# Editing a minibinder against Wolinella succinogenes ribosome-recycling factor

Target sequence: MELNEVYQYTKEHMEKTIDAMKRDFATLRTGKVSTAIVEPIRVDYYGTPTPLSQVGSVIASDATTLVISPWEKNLLKGIEKAIQEANIGVNPNNDGDVIKLFFPPMTSEQRKEIAKDAKALGEKAKVAVRNIRKESNDKIKKLEKDKLITEDQSKKAHDEVQKYTDDYVKKIDDMVKSKEEEILKV

Starting binder sequence: SRRLDEALRRFERFLEIAARFLRIAADRLRAAGGSEEETLGTFRQFREQAPKMIKYGEGMIREVEEAAQ

Predicted structure:
């Protein structure tokens, strides 16, 4: 294993850490309504308890509104009743054509909790970056111990790995700050 | 023809639901204002819901065809 392979390993794995953090960010609750809220609801469909999603279309029309469009309009009252009985925190609005669910926006306190979660994901990513630094430094130590590189080359290589580490930690901090600002946006 | 009339009425309702779905998708994309996250969320919902619409629509077409025989 050559020093160039150590540097390639370092950059590749630190970049994968960034990608994993991006996927973790996508799991954060955004305060946007999800059809998952109504997934447990069963509606009486001609005598059979049937999932709400099978008796009509359920879609989010914006960040705080679900629209339920029954395939058959005669199901509107039954769907309305099922939603009321599910006690999901909002009263259904039945206009004779569709049912709308209007959810309140997230509170400032709720937004602060999600921002705290984003920061924790960033700290997890930084731990992973530092673990990669340790692995890369161990590879450099082995190369020096085996006399494949000089002591001067080893010192320079440790400095280079530290530079990668600092760059990716800063990138993570910047990404977390940007995500926190997005979550806390009024 | 009463059976056919009923099948056609159900198909018309399906078309109304599908039109609403497409309008909402278009409105969400317009409202995203270039936001990558909002745009991807709209596509994710479309990807989840469109197969259900197609499956239901195919069933409605079968009902019309059977009623017309």
């Amino acid at each position: 294993m050559e020093l160039n392979e150590v540097y390639q390993y370092t950059k590749e794995h630190m970049e994968k850490t960034i990608d994993a953090m991006k996927r973790d960010f996508a799991t954060l609750r955004t305060g946007k309504v999800s059809t998952a809220i109504v997934e447990p609801i069963r509606v009486d469909y001609y005598g059979t308890p049937t999932p709400l999603s099978q008796v009509g279309s359920v879609i989010a029309s914006d960040a705080t509104t679900l629209v339920i469009s029954p395939w058959e309009k005669n199901l509107l009252k039954g769907i309305e009743k099922a939603i009321q009985e599910a006690n999901i925190g909002v009263n259904p609005n039945n206009d004779g054509d569709v049912i709308k669910l209007f959810f309140p926006p997230m509170t400032s306190e709720q937004r602060k909790e999600i921002a705290k979660d984003a920061k924790a994901l960033g700290e997890k990513a930084k731990v992973a970056v530092r673990n990669i630094r340790k692995e890369s430094n161990d590879k450099i130590k082995k190369l020096e111990k085996d006399k494949l590189i000089t002591e001067d080359q080893s010192k320079k290589a440790h400095d280079e790995v530290q530079k990668y580490t600092d760059d990716y930690v800063k990138k993570i901090d910047d990404m977390v700050k940007s995500k926190e600002e997005e979550i806390l946006k009024v | 023809s009463r059976r056919l009339d009923e099948a056609l009425r159900r198909f018309e309702r399906f078309l109304e639901i599908a039109a609403r779905f497409l309008r909402i998708a278009a409105d969400r994309l317009r409202a995203a204002g270039g936001s990558e996250e909002e745009t991807l969320g709209t596509f994710r919902q479309f990807r989840e819901q469109a197969p259900k619409m197609i499956k239901y629509g195919e069933g409605m077409i079968r009902e019309v065809e059977e009623a017309a025989q």

The site on ribosome-recycling factor comprised a strand surface around Ile59, Ala60 and Ser61, with loops bearing Trp71, Lys32 and Asp97. The 69-residue starting binder met it with two helices. Binder Phe21, Ile24, Gln45 and Gln49 covered target Ile59, while binder Ile17, Met53 and Tyr56 lay against target Trp71.

All structures, and the effects of every sequence change, were inferred from computed predictions rather than measured. Each candidate was built on and compared with the working design, the best sequence up to that point.

## 1. Arg13 to Trp, Arg20 to Tyr, Lys52 to Thr, Tyr56 to Phe

Changing binder Arg13 to Trp, Arg20 to Tyr, Lys52 to Thr and Tyr56 to Phe gave a candidate that ranked far worse, and it was dropped. Both arginines had formed salt bridges with target Asp97, and Tyr56 had rested on target Trp71. Losing the charge pairs may have mattered, but the candidate could not be placed reliably on the target, so its contacts were unknown.

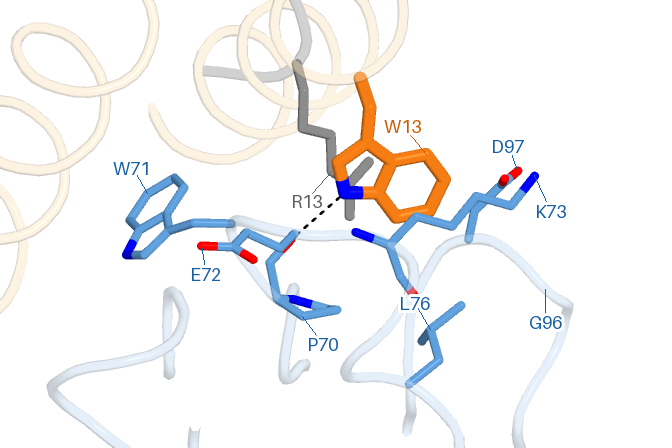
Binder Arg13 to Trp near target Pro70, Lys73 and Asp97, with the old side chain gray, the new one orange and target residues blue. In every panel, a dashed line is a polar contact in that particular model; the text follows the consensus of the predictions, so the two can differ.

## 2. Arg13 to Ser, Ile17 to Ser

With binder Arg13 and Ile17 both changed to Ser, the ranking was about the same, and the starting sequence stayed. In a shifted pose, binder positions 13 and 20 lost their salt bridges to target Asp97. New hydrogen bonds perhaps compensated: Ser13 and Ser17 bonded to the backbone of target Lys73 and Pro70 respectively, and binder Arg10 reached target Tyr45 and Tyr46.

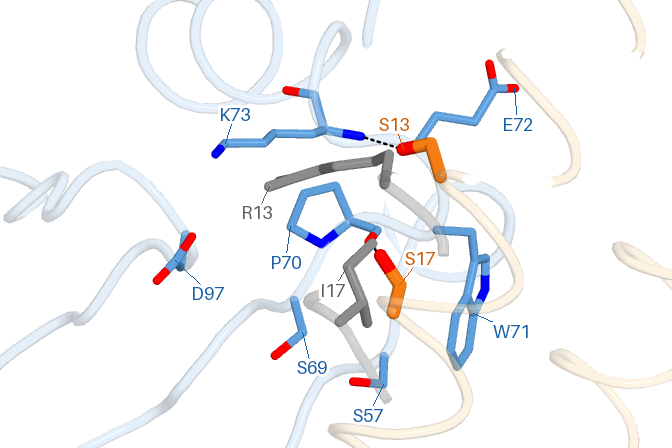
Binder Arg13 to Ser and Ile17 to Ser beside target Pro70, Trp71, Lys73 and Asp97.

## 3. Arg13 to Ser, Glu38 to Ala

Pairing Arg13 to Ser with Glu38 to Ala scored far below the working design, so neither edit was kept. The pair removed salt bridges at separate parts of the site, to target Asp97 and Lys32. That double loss was a plausible cause, although no dependable pose emerged to check it against.

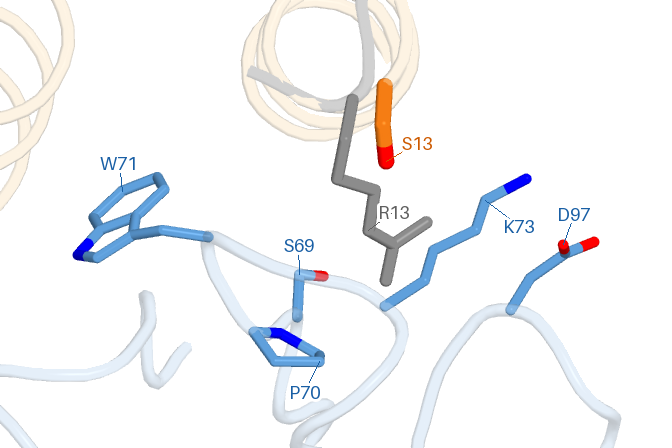
Binder Arg13 to Ser with target Pro70, Lys73 and Asp97.

## 4. Arg13 to Ser, Ala25 to Ile, Arg28 to Met, Gly41 to Asp

The combination of Arg13 to Ser, Ala25 to Ile, Arg28 to Met and Gly41 to Asp ranked slightly better and became the working design. Ser13 only grazed target Lys73, and Asp41 had no consistent partner. Met28 gave up the arginine's hydrogen bond to the backbone of target Ala60 but lay against Ile59 as well as Ser61, and binder Ile25 also brushed Ile59.

The pose moved, bringing binder Phe14 onto target Trp71 and binder Arg10 into a salt bridge with target Glu72. These gains may have outweighed the lost polar contacts, though no single edit could be credited.

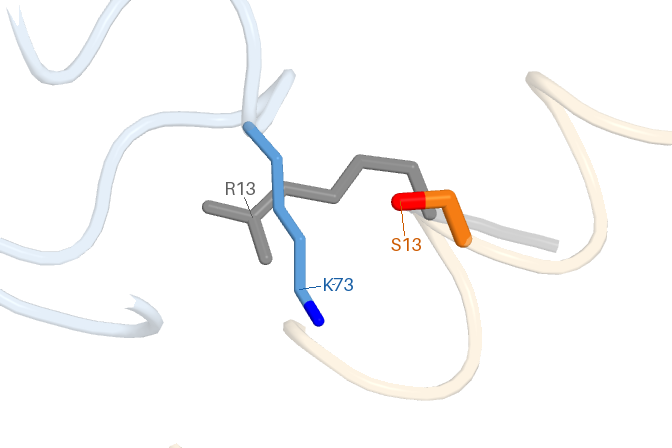
Binder Arg13 to Ser near target Lys73, with the old binder laid onto the new pose.

## 5. Asp5 to Arg, Phe43 to Leu

Editing Asp5 to Arg and Phe43 to Leu left the modelled interaction essentially unchanged, and the pair was not adopted. Neither binder position touched the target consistently before or after, which fitted the flat result despite some rearranged contacts elsewhere.

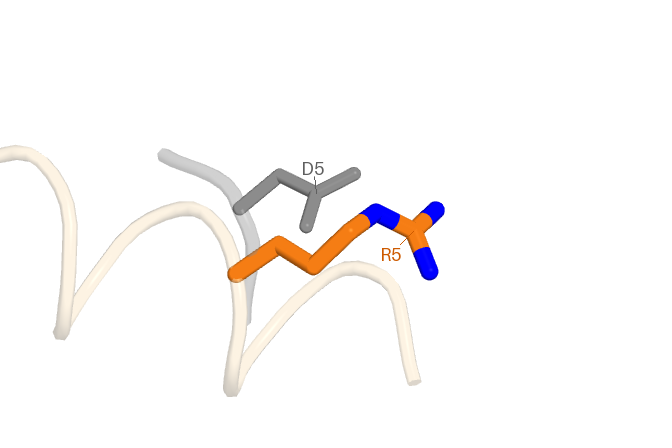
Binder Asp5 to Arg, with no target residue near enough to be drawn.

## 6. Arg10 to His, Ile17 to Met

The candidate carrying Arg10 to His and Ile17 to Met was predicted to bind more tightly, and both edits went forward. Position 10 exchanged its salt bridge with target Glu72 for packing against target Tyr46. Met17 kept the isoleucine's contacts with target Pro70, Glu72 and Lys73 and added Trp71, while binder Ser13 gained a hydrogen bond to the Lys73 backbone. Histidine's ring and methionine's flexible chain both suit aromatic neighbours, so either could have helped.

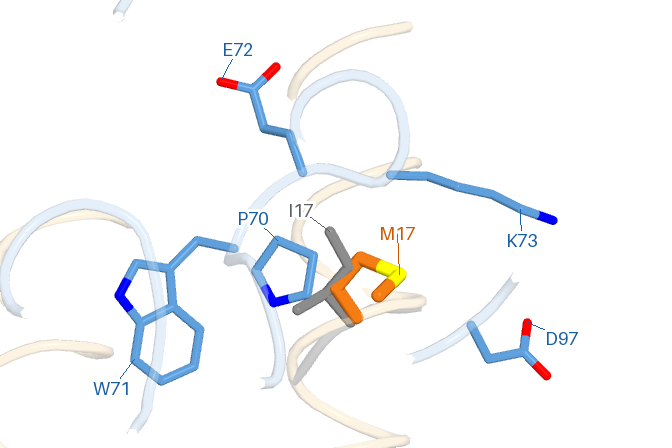
Binder Ile17 to Met beside target Pro70, Trp71, Glu72 and Lys73, with the old binder overlaid on the new pose.

## 7. Ser13 to Asp, Gln49 to Asn

Ser13 to Asp together with Gln49 to Asn scored level with the working design, which was retained. Asp13 still hydrogen-bonded to the backbone of target Lys73. Asn49, a shorter amide, preserved both the contact with target Ser57 and the bond to the Val58 backbone, probably explaining why little changed.

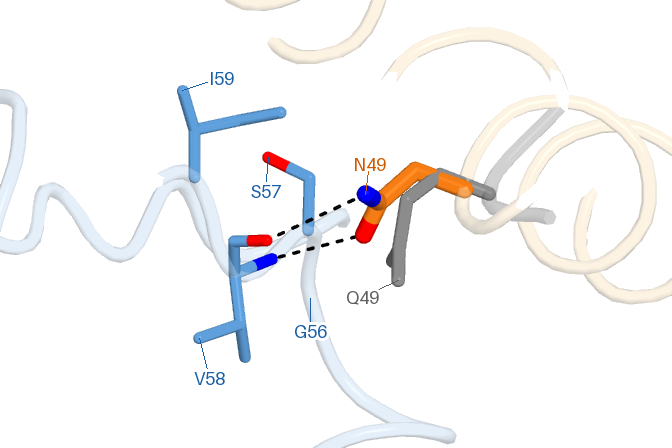
Binder Gln49 to Asn alongside target Gly56, Ser57, Val58 and Ile59.

## 8. Glu38 to Lys, Gln45 to Thr

After Glu38 to Lys and Gln45 to Thr, the modelled interaction got weaker, and the edits were set aside. Reversing the charge at position 38 removed its salt bridge with target Lys32. Thr45 still touched target Ile59 but lost the packing and backbone hydrogen bond at Ala60, presumably because it lacked glutamine's reach. The two effects could not be separated.

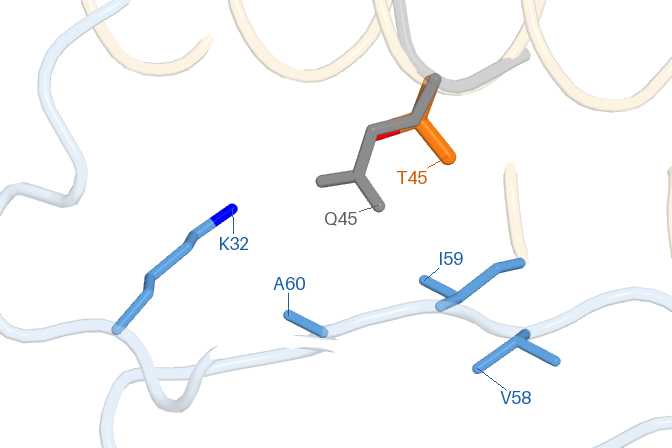
Binder Gln45 to Thr near target Lys32, Ile59 and Ala60.

## 9. Phe14 to Trp, Tyr56 to Asp

With Phe14 to Trp and Tyr56 to Asp, the binder was predicted to bind far more weakly, and the working design stood. Tyr56 had packed against target Tyr45, Trp71 and Glu72 and hydrogen-bonded to Tyr45 and Glu72. Asp56 kept only the Trp71 packing and put a negative charge near Glu72, a likely source of repulsion. Trp14, despite its larger ring, made only glancing contact with target Trp71.

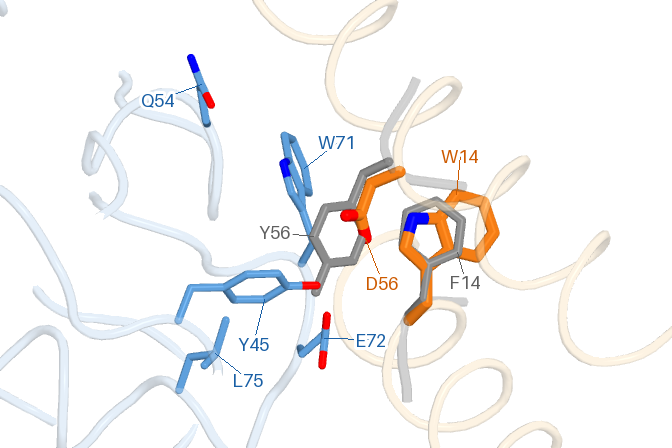
Binder Tyr56 to Asp and Phe14 to Trp around target Tyr45, Trp71 and Glu72.

## 10. Phe14 to Val, Tyr56 to Met

Changing Phe14 to Val and Tyr56 to Met also ranked far worse, and the candidate was discarded. Val14 scarcely reached target Trp71, while Met56 touched it but lacked tyrosine's hydrogen bonds. Since no charge was introduced, the result suggested that losing the original aromatic fit at one or both positions was costly in itself.

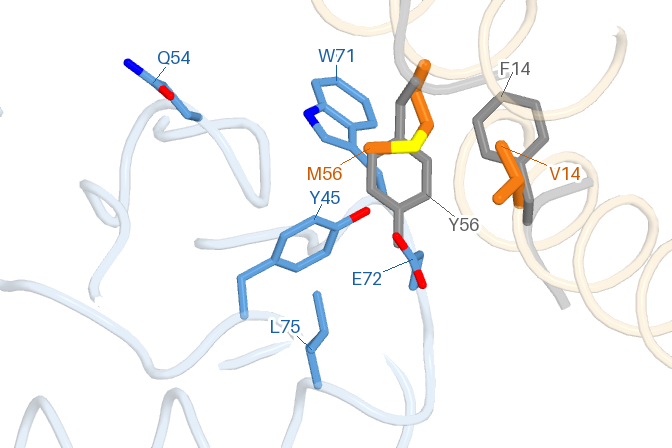
Binder Tyr56 to Met and Phe14 to Val around target Tyr45, Trp71 and Glu72.

## 11. Asp5 to Arg, Met17 to Gly

Asp5 to Arg combined with Met17 to Gly scored slightly above the working design and replaced it. Arg5 had no lasting target contact, and Gly17 only skimmed target Ser69, Pro70 and Trp71, giving up methionine's packing. Binder Glu16 lost both a salt bridge to target Lys73 and an unfavourable approach to target Asp97, while binder Gln49 added packing against target Val58. These contacts did not clearly explain the small gain.

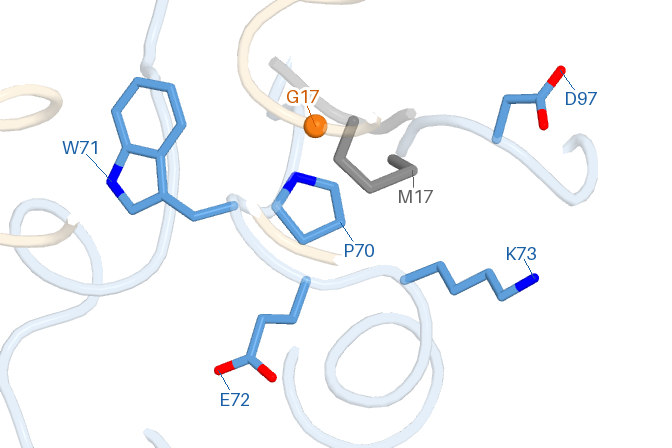
Binder Met17 to Gly next to target Pro70, Trp71, Glu72 and Lys73.

## 12. His10 to Arg, Glu37 to Asp, Glu38 to Ala, Lys55 to Ala

His10 to Arg, Glu37 to Asp, Glu38 to Ala and Lys55 to Ala together made no real difference to the ranking and were not carried forward. Arg10 still engaged target Tyr46 and Glu72 and added a hydrogen bond to Tyr45. Asp37 paired with target Lys179 but remained near Glu182, and position 55 stayed out of contact.

Ala38 lost the salt bridge to target Lys32 without the large drop seen in candidate 3. The new contacts may have compensated, as may binder Asp41, which also paired with Lys32 in the working design.

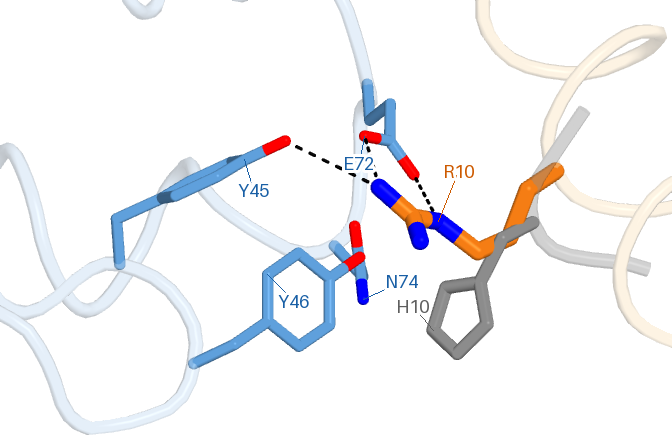
Binder His10 to Arg with target Tyr45, Tyr46 and Glu72.

## 13. Phe14 to Leu, Ala18 to Phe, Phe21 to Gln, Glu38 to Trp

When Phe14 to Leu, Ala18 to Phe, Phe21 to Gln and Glu38 to Trp were combined, the modelled interaction got much weaker, and none was kept. Leu14, Phe18 and Gln21 all touched target Trp71, but Gln21 lost phenylalanine's contact with target Ile59 while hydrogen-bonding to Ser57. Trp38 replaced a salt bridge with packing against target Lys32, Asp62 and Ala63. Placing a polar amide between Ile59 and Trp71 was one possible cause, and crowding around Trp71 another.

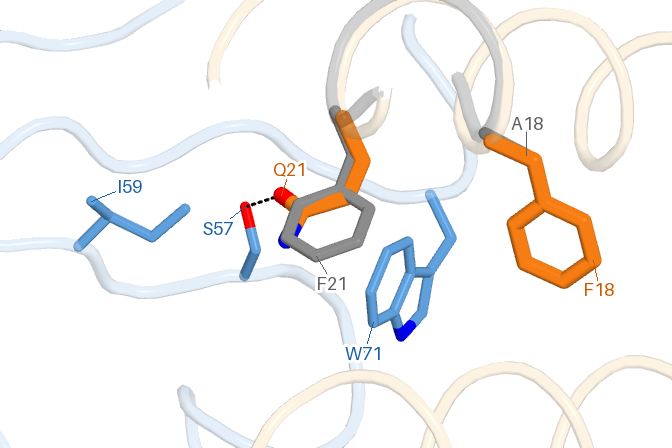
Binder Phe21 to Gln and Ala18 to Phe near target Ser57, Ile59 and Trp71.

## 14. Ser13 to Val, Phe14 to Ser, Gly17 to Met, Met28 to His

The candidate with Ser13 to Val, Phe14 to Ser, Gly17 to Met and Met28 to His scored far below the working design and was dropped. Its pose was too uncertain to yield contacts. Phe14 had covered target Trp71 and Met28 had covered target Ile59, so their more polar replacements were reasonable suspects. Met17 seemed a less likely cause, having served in an earlier working design.

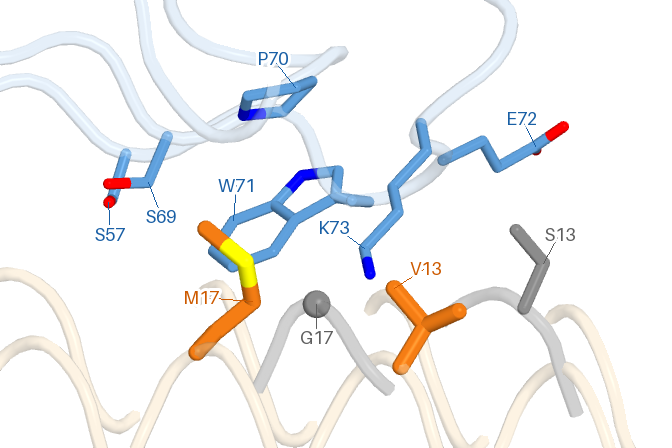
Binder Gly17 to Met and Ser13 to Val beside target Pro70, Trp71, Glu72 and Lys73.

## The final design and what the predictions favoured

Candidate 11 was the best overall and ranked far better than the start. It carried Asp5 to Arg, Arg10 to His, Arg13 to Ser, Ile17 to Gly, Ala25 to Ile, Arg28 to Met and Gly41 to Asp, and its interface was predicted with confidence.

Final binder sequence: SRRLREALRHFESFLEGAARFLRIIADMLRAAGGSEEETLDTFRQFREQAPKMIKYGEGMIREVEEAAQ

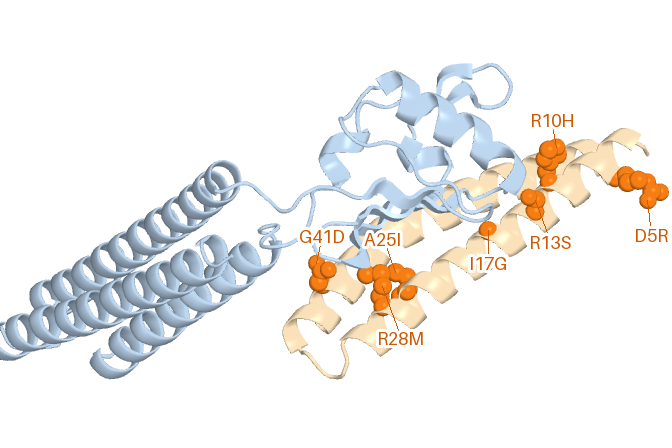
The final complex, with the target pale blue, the binder pale orange and side chains that differ from the start as orange spheres.

The predictions favoured nonpolar cover over target Trp71 and Ile59, supplied by aromatic binder Phe14, Phe21 and Tyr56 along with Met28 and Met53. Tyr56 offered both a ring and hydrogen bonds to target Tyr45 and Glu72. Every candidate that altered one of those three aromatics ranked far worse, although each included other edits.

Around that core, the favoured designs had His or Arg at binder position 10 facing target Tyr46 and Glu72, and a small polar residue at 13 for the Lys73 backbone. Binder Gln45 and an amide at 49 bonded to the target's strand backbone, and an acid at 38 or 41 met target Lys32. Binder Arg20 paired with target Asp97, while position 17 needed no large side chain.

The predictions argued against an acid at binder position 56, polar replacements in the core, and shortening Gln45 while reversing the charge at 38. Extra bulk at the interface was no guarantee of tighter predicted binding.